Student: The target is a NIPSNAP domain-containing protein from Trypanosomatidae: MLRLCARHLGDAKSASHVYELRTYVVAPEKYDSFHQLSMKYMPQRPCIGICQGCWTVQLGGVNQYIQIWRYENLKHRYDCRKQVEQDQEWLRTYVKPADDMMISKSNTLLRLVYREGNASTQSYKYLMQVSPHKEVELSGPSATLAATFQVIVGEEEGKYIHLVKGHKLDDVIPVTPTLGCSSKIMGPVRWSSTMNCLWR

The starting nanobody, numbered sequentially, is: QVQLQESGGGLVQAGGSLRLSCAASGSTFSIIQMGWYRQAPGKQRELVAVISPRFTYYADSVKGRFTISRDNAKNTVYLQMDSLRPEDTAVYYCNAVALIPFFEEYWGQGTQVTVSS

A model of the two together, with the target as the first chain:
Amino acid sequence: MLRLCARHLGDAKSASHVYELRTYVVAPEKYDSFHQLSMKYMPQRPCIGICQGCWTVQLGGVNQYIQIWRYENLKHRYDCRKQVEQDQEWLRTYVKPADDMMISKSNTLLRLVYREGNASTQSYKYLMQVSPHKEVELSGPSATLAATFQVIVGEEEGKYIHLVKGHKLDDVIPVTPTLGCSSKIMGPVRWSSTMNCLWR
Amino acid sequence: QVQLQESGGGLVQAGGSLRLSCAASGSTFSIIQMGWYRQAPGKQRELVAVISPRFTYYADSVKGRFTISRDNAKNTVYLQMDSLRPEDTAVYYCNAVALIPFFEEYWGQGTQVTVSS
Repeated sequence: MLRLCARHLGDAKSASHVYELRTYVVAPEKYDSFHQLSMKYMPQRPCIGICQGCWTVQLGGVNQYIQIWRYENLKHRYDCRKQVEQDQEWLRTYVKPADDMMISKSNTLLRLVYREGNASTQSYKYLMQVSPHKEVELSGPSATLAATFQVIVGEEEGKYIHLVKGHKLDDVIPVTPTLGCSSKIMGPVRWSSTMNCLWR
Repeated sequence: QVQLQESGGGLVQAGGSLRLSCAASGSTFSIIQMGWYRQAPGKQRELVAVISPRFTYYADSVKGRFTISRDNAKNTVYLQMDSLRPEDTAVYYCNAVALIPFFEEYWGQGTQVTVSS
């Protein structure tokens, strides 16, 4: 489920939140190990609450993870990453083994254009579409636009990223492919809860 | 599935102190992080402090003056606010992140803090 704590209706304010899209490509022979490591330890990441979502790519890429992070501003991002990089237990249990399994990491800076107002807690399937167009055509009434971002810095700069959700894979498949767009179908990561409780 | 109830807000003079409380109920075993945000009139909601099992974070504007803590037996998180300033005047919101088994976010109704000069 995509979580976006702050809402603004289509117009980004220059002093408002910044978002980071991270893409990880995992070595094929290490994918299952990476998935198990992530399910177990990712909920223990310092500052995990700024994660807006984490997905595995099912179509449009293989062995890939997609994450979206929200920061108050770039200073906040710097502070969070500094604390993460100084947490020796996190580095040992997750970062070091995870880095050994990755082929590549990339990121882009995003601005929020639109987010739906009433998020559900149900499990969804997602389409992530990179598009030159601010508007997106939904596949039908069973699909919902969860969010639209604009890429500010990085690959595909100036384009839009649309997150479309539905209850089934068939709900999110585009009716007609749109020229100039590329898409991935993704599922949210199902996390292990046994080691994660704030209260112990 | 998770309900959050804030308390402890009120009117206080500059330099004074308040302690906010946020009691969690419902599926509390799934909560992995809690925090405080605030929203002053005409401003965007901003992060104040976060607590997780091994990690705390404070916004620069409150660091050294505010302390976040927890009482595990009561499923309650506190924000001790010392050396209050008029610019701390805002509605303070409790926030929880839960894993069910996807990340879910929950908010309290908010509690008003007013700091007079």

Tutor: Every structure and outcome here is a computed prediction, with no lab measurement behind it.

Student: Binder Ser52 grazes target Leu198, and Glu104 rests on target Thr121. True or false: Ser52Asn with Glu104Arg would boost affinity.

Tutor: False; predicted affinity falls. Both new residues make only glancing contact, and the binder shifts, losing backbone hydrogen bonds to target Leu198 and Trp199. Either mutation could be responsible.

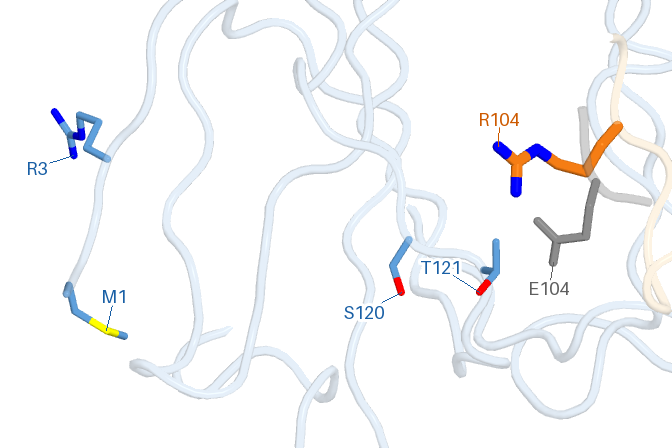
Glu104Arg near target Ser120 and Thr121, with the old side chain gray, the new orange and the target blue. Throughout, dashed lines are the polar contacts of just the one model drawn; the description keeps to bonds found in a majority of the models.

Student: Leu99 touches target Pro43, Trp191 and Ser193; Phe103 touches target Arg3, Ile48, Cys51 and Trp191. Should Ser52Phe, Leu99Val and Phe103Trp together bind worse than the start?

Tutor: No, they are predicted to bind better, and make the new running best. Phe52 reaches target Cys47 and Ile48, Val99 hydrogen-bonds through its backbone to Ser193, and Trp103 nestles against Pro43, Cys51, Trp69 and Trp191. Larger rings probably cover more nonpolar surface, though the credit is shared.

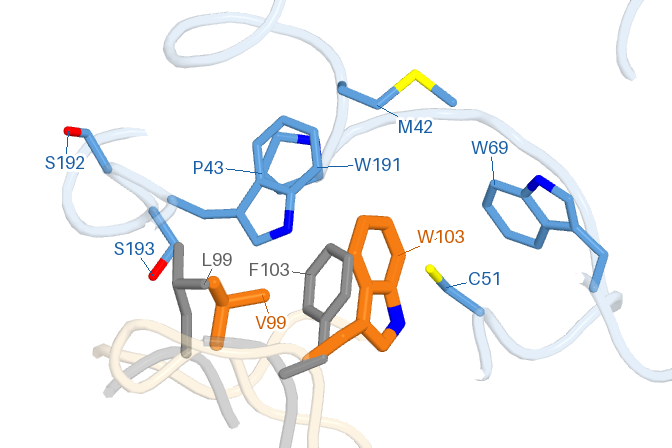
Phe103Trp and Leu99Val near target Pro43, Trp69, Trp191 and Ser193.

Student: What is your verdict on changing those two rings, with Phe52Ser and Trp103Tyr?

Tutor: Unfavorable; modelled binding drops. Tyr103 hydrogen-bonds to the target backbone at Gly49 and Cys51 but leaves both tryptophans, while Ser52 gives up Cys47 and Ile48. The polar bonds apparently cannot replace that packing.

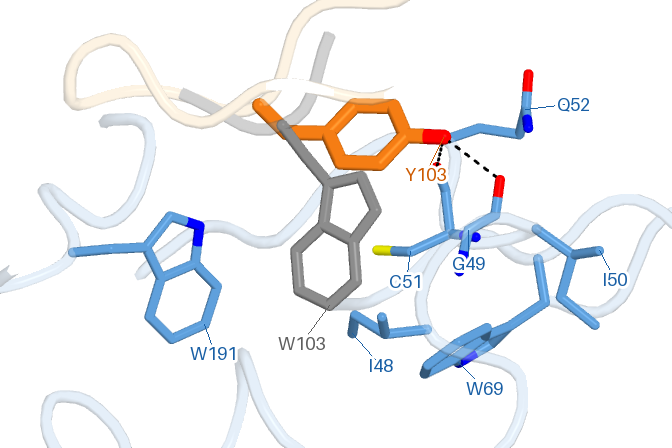
Trp103Tyr near target Gly49, Cys51, Trp69 and Trp191.

Student: Pro53, in CDR2, lies against target Leu198. Suppose Pro53Ile were introduced?

Tutor: Binding would probably weaken sharply. Ile53 meets target Asn196, but binder Pro101 loses its backbone hydrogen bond with target Trp191. Replacing the rigid proline may unsettle how the binder sits.

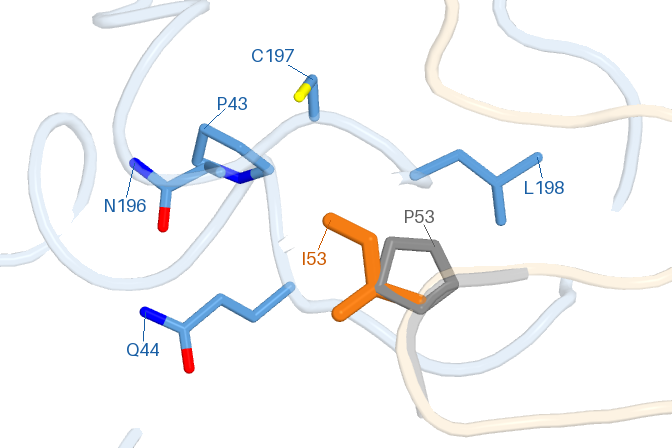
Pro53Ile near target Asn196 and Leu198, with the old binder overlaid on the new pose.

Student: Phe55 touches target Pro46 and Gln83, and Val99 touches target Trp191 and Ser193. True or false: Phe55Leu with Val99Ile would raise affinity.

Tutor: False; computed affinity falls steeply. Leu55 keeps only Pro46, and Ile99 finds no lasting contact. These conservative swaps may fit poorly, but their effects cannot be separated.

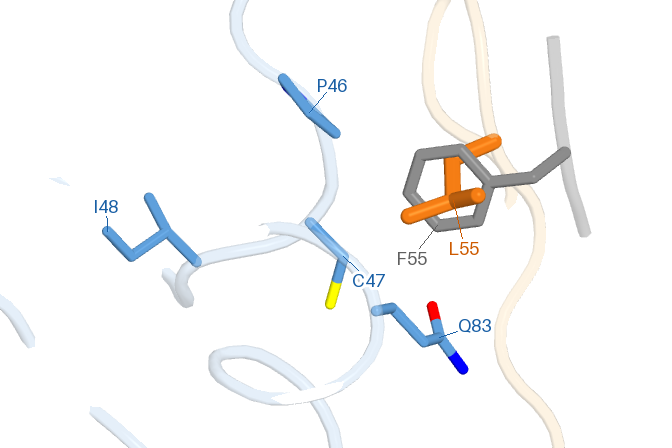
Phe55Leu near target Pro46 and Gln83.

Student: Phe29 brushes target Ser193 and Cys197; Gln33 brushes target Cys47, Ile50 and Leu198. Should Phe29Ser and Gln33Met, combined with Pro53Ile, bind worse than the running best?

Tutor: Yes, worse in the model. Ile53 packs against target Gln44, Asn196 and Cys197, but Ser29 and Met33 add little. Binder Trp103 also loses target Trp69, which may contribute.

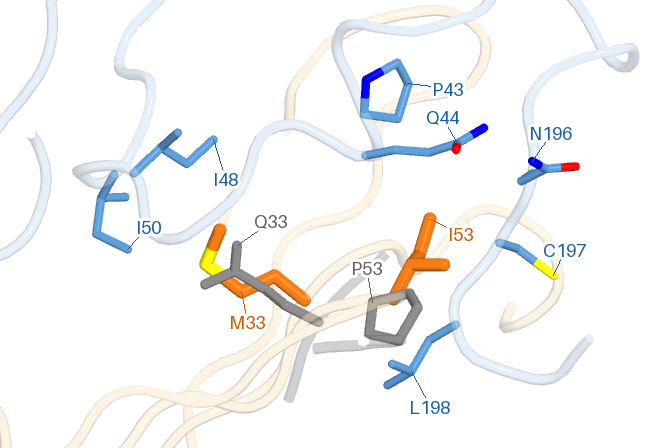
Pro53Ile and Gln33Met near target Gln44, Ile50, Asn196 and Cys197.

Student: And your verdict on Gln33Met alone?

Tutor: Strongly unfavorable; the prediction finds no reliable binding arrangement. The glutamine's light contacts do not explain so large an effect.

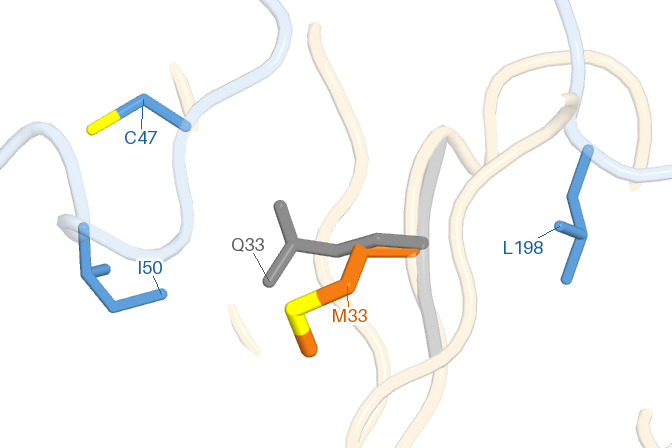
Gln33Met overlaid on the earlier pose, near target Cys47, Ile50 and Leu198.

Student: Suppose Pro53Ile came with Phe55Gly, removing the ring beside target Pro46 and Gln83?

Tutor: Binding would likely improve, and this becomes the running best. Gly55 has no steady contact, but Ile53 lies against target Gln44, Asn196 and Cys197, and binder Phe52 gains target Pro46. Since isoleucine alone fared badly, glycine may give the loop freedom to accommodate it. Phe55Gly by itself is untested.

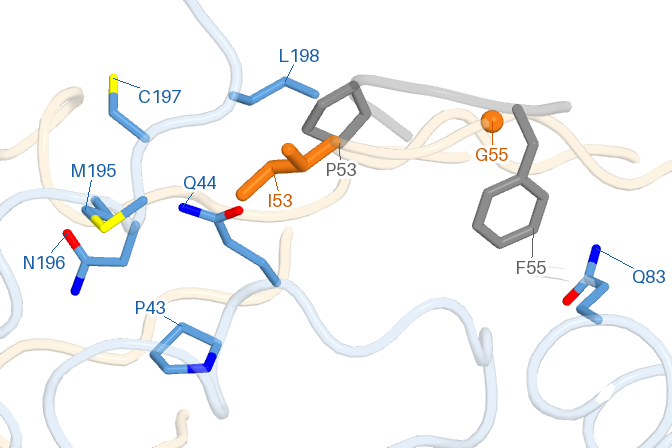
Pro53Ile and Phe55Gly near target Gln44, Gln83, Asn196 and Cys197.

Student: Trp103 now touches target Cys51, Trp69 and Trp191. True or false: Trp103Leu would strengthen binding.

Tutor: False; predicted binding weakens. Leu103 retains only Cys51. This isolated change suggests that a nonpolar side chain also needs enough breadth to reach the target's tryptophans.

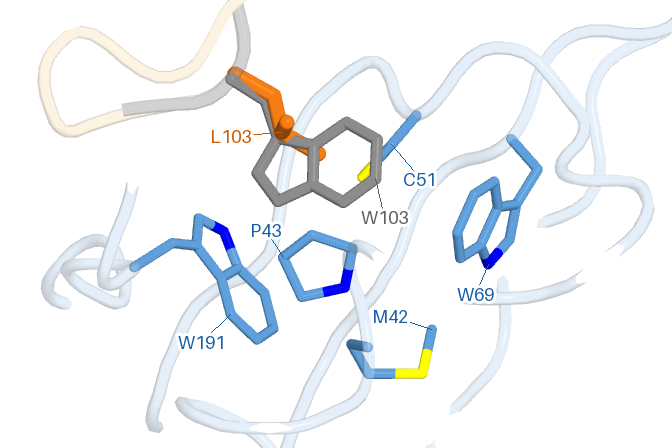
Trp103Leu near target Cys51, Trp69 and Trp191.

Student: Thr28's backbone hydrogen-bonds to target Trp199. Tyr57 lies along target Ile48 and His76 and hydrogen-bonds to Asp79. Should Thr28Glu with Tyr57Lys bind worse?

Tutor: Yes, much worse by prediction, with no convincing complex. Lysine might seem suited to Asp79, but losing the ring could cost more. Glu28 could equally be responsible.

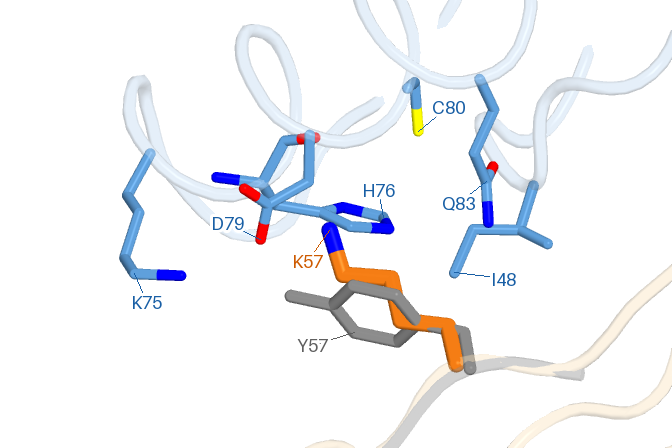
Tyr57Lys overlaid on the earlier pose, near target Ile48, His76 and Asp79.

Student: Phe29, in CDR1, only skims target Cys197. What verdict does Phe29Ser get alone?

Tutor: Favorable; modelled binding rises, and the mutation joins the running best. Ser29 merely brushes target Asn196 and Cys197, so contacts do not explain the gain. Perhaps the loop settles more easily without the ring.

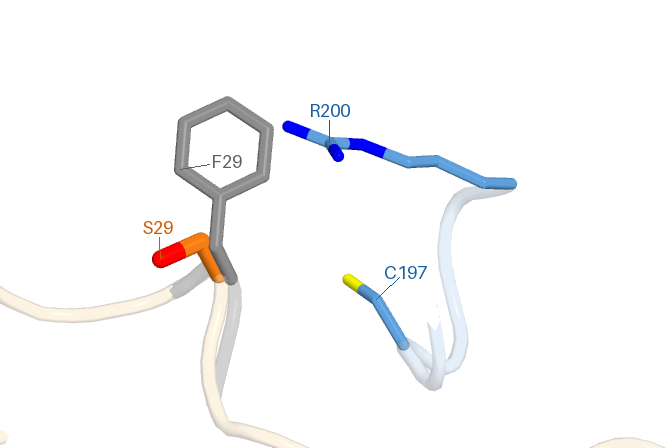
Phe29Ser near target Cys197 and Arg200.

Student: Gly55 sits lightly by target Pro46 and Gln83, and Trp103 meets target Pro43, Cys51, Trp69 and Trp191. Suppose we introduce Gly55Glu and Trp103Phe?

Tutor: Binding would probably weaken greatly; no dependable pose emerges. The pair may both restrict CDR2 and shrink a useful aromatic surface.

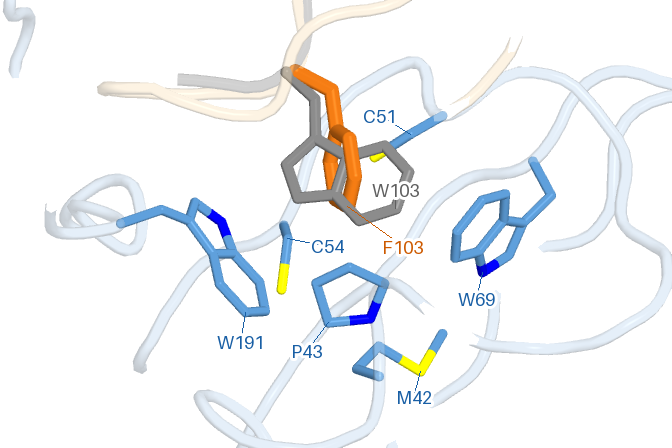
Trp103Phe overlaid on the earlier pose, near target Pro43, Cys51, Trp69 and Trp191.

Student: Ile51 grazes target Leu198, while Phe102 covers target Ser123, Pro188, Val189 and Arg190. True or false: Ile51Phe with Phe102Leu would increase affinity.

Tutor: False; expected affinity drops sharply. Phe51 still only grazes Leu198, and Leu102 makes faint contact where the ring lay snugly. That patch may need a flat aromatic face, though Phe51 could also disturb CDR2.

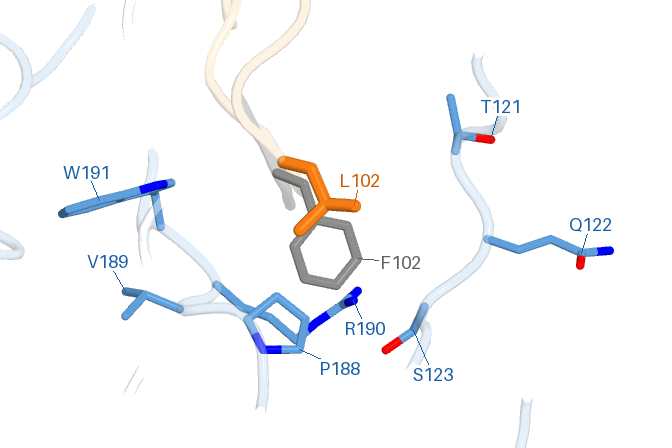
Phe102Leu near target Ser123, Pro188, Val189 and Arg190.

Student: Ile53 rests against target Gln44, Asn196 and Cys197. Should Ile53Val with Gly55Asn bind worse than the running best?

Tutor: Yes, it is predicted to. Asn55 hydrogen-bonds to target Gln83 and the Cys47 backbone, but the shorter Val53 hardly reaches the target. The new bonds seemingly cannot offset lost packing or loop freedom.

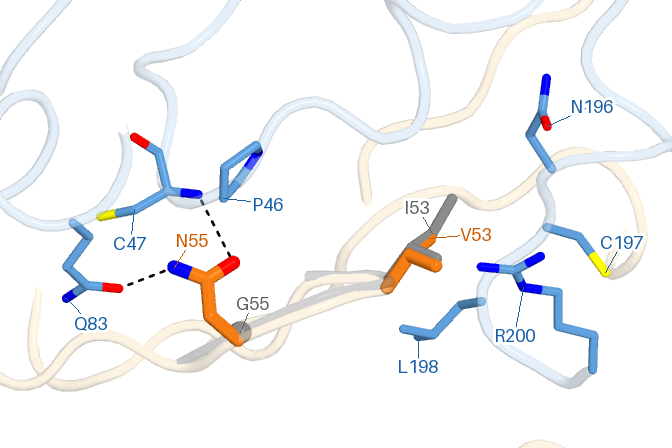
Ile53Val and Gly55Asn near target Cys47, Gln83, Asn196 and Cys197.

Student: What is your verdict on Gly55Arg alone, beside target Pro46 and Gln83?

Tutor: Very unfavorable; the model cannot place the binder with confidence. With Ile53 present, this loop may need glycine's small size or its unusual backbone angles.

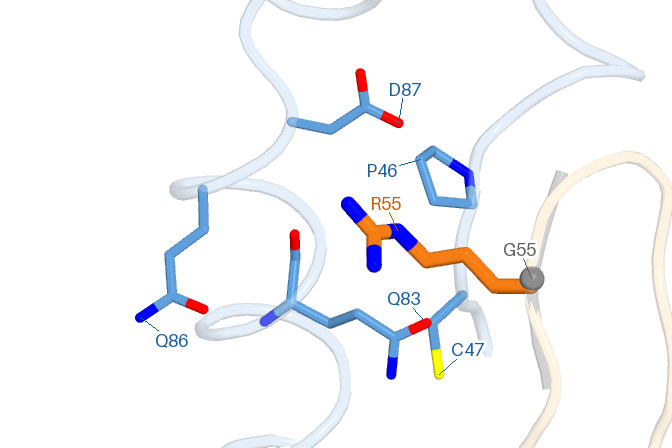
Gly55Arg overlaid on the earlier pose, near target Pro46, Gln83 and Asp87.

Student: Ile100 touches target Ser192. Suppose Ile100Arg came with Gly55Val?

Tutor: Binding would probably fall a long way. Val55 touches target Pro46, but binder Ile53 loses target Gln44 and Cys197, and Arg100 only skims target Thr121. This fits a preference for glycine, although arginine may share the blame.

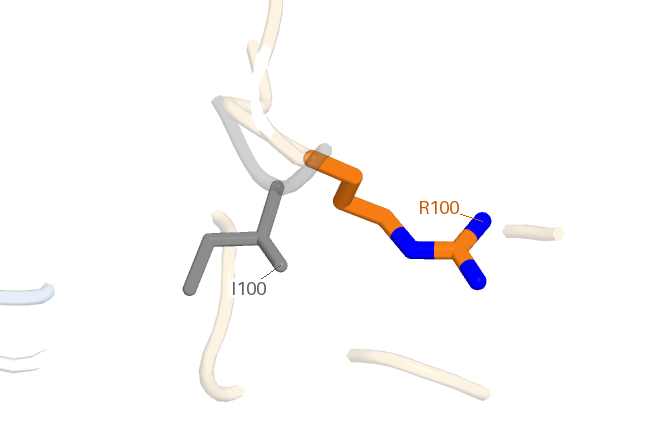
Ile100Arg, with the old binder overlaid on the new pose and no target residue close enough to draw.

Student: Tyr57 touches target Cys47 and His76. Pro101 touches target Arg190 and bonds backbone to backbone with Trp191. Glu105 touches target Ile50 and forms a salt bridge with target Arg70. True or false: Tyr57Ile, Pro101Phe and Glu105Arg together would boost affinity.

Tutor: False; predicted affinity plunges. The binder docks differently, with Ile57 on target Val175, Phe101 barely reaching Tyr114, and Arg105 hydrogen-bonding to the backbone around Pro141. Repulsion from target Arg70 could contribute, as could losing the proline or tyrosine.

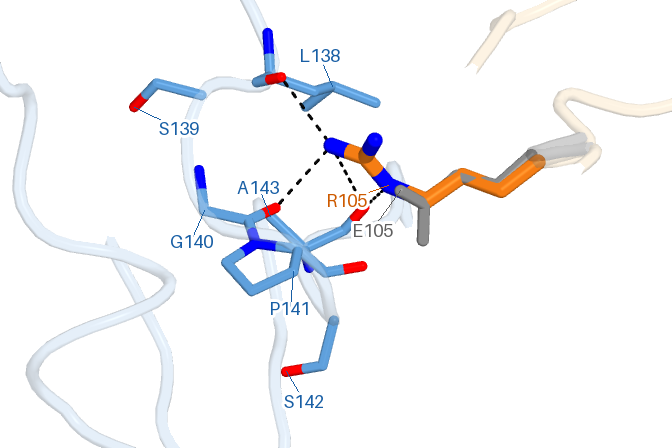
Glu105Arg near target Leu138, Gly140, Pro141 and Ala143, with the old binder overlaid on the new pose.

Student: Which design comes out best overall?

Tutor: The one carrying Phe29Ser, Ser52Phe, Pro53Ile, Phe55Gly, Leu99Val and Phe103Trp. It has a confidently modelled interface and is predicted to bind far better than the start: QVQLQESGGGLVQAGGSLRLSCAASGSTSSIIQMGWYRQAPGKQRELVAVIFIRGTYYADSVKGRFTISRDNAKNTVYLQMDSLRPEDTAVYYCNAVAVIPFWEEYWGQGTQVTVSS

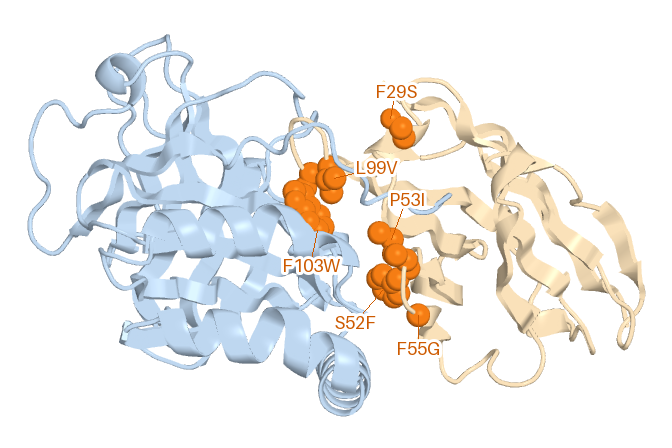
The final complex, with the target pale blue, the binder pale orange and the changed side chains as orange spheres.

Student: So what does this target want from a binder?

Tutor: The predictions favor broad aromatic side chains in CDR3: Trp103 against target Pro43, Cys51, Trp69 and Trp191, and Phe102 across target Pro188 to Arg190. Beside them, Pro101 bonds to the backbone of target Trp191, and acidic Glu105 pairs with target Arg70.

In CDR2 they favor Phe52 on target Pro46 to Ile48, and Ile53 on target Gln44, Asn196 and Cys197, provided Gly55 accompanies it. Binder Arg54 forms salt bridges with target Asp87 and Glu89, and Tyr57 rests on target His76.

In CDR1 they favor small Ser29 and keeping Gln33, with the backbones of Thr28 and Ile31 bonding to target Trp199 and Leu198. The evidence is firmest for positions 29, 33, 55 and 103, each changed alone in some step.

The predictions argue against shrinking the aromatic side chains at the interface, replacing Gly55 beside Ile53, or trading close packing for extra hydrogen bonds.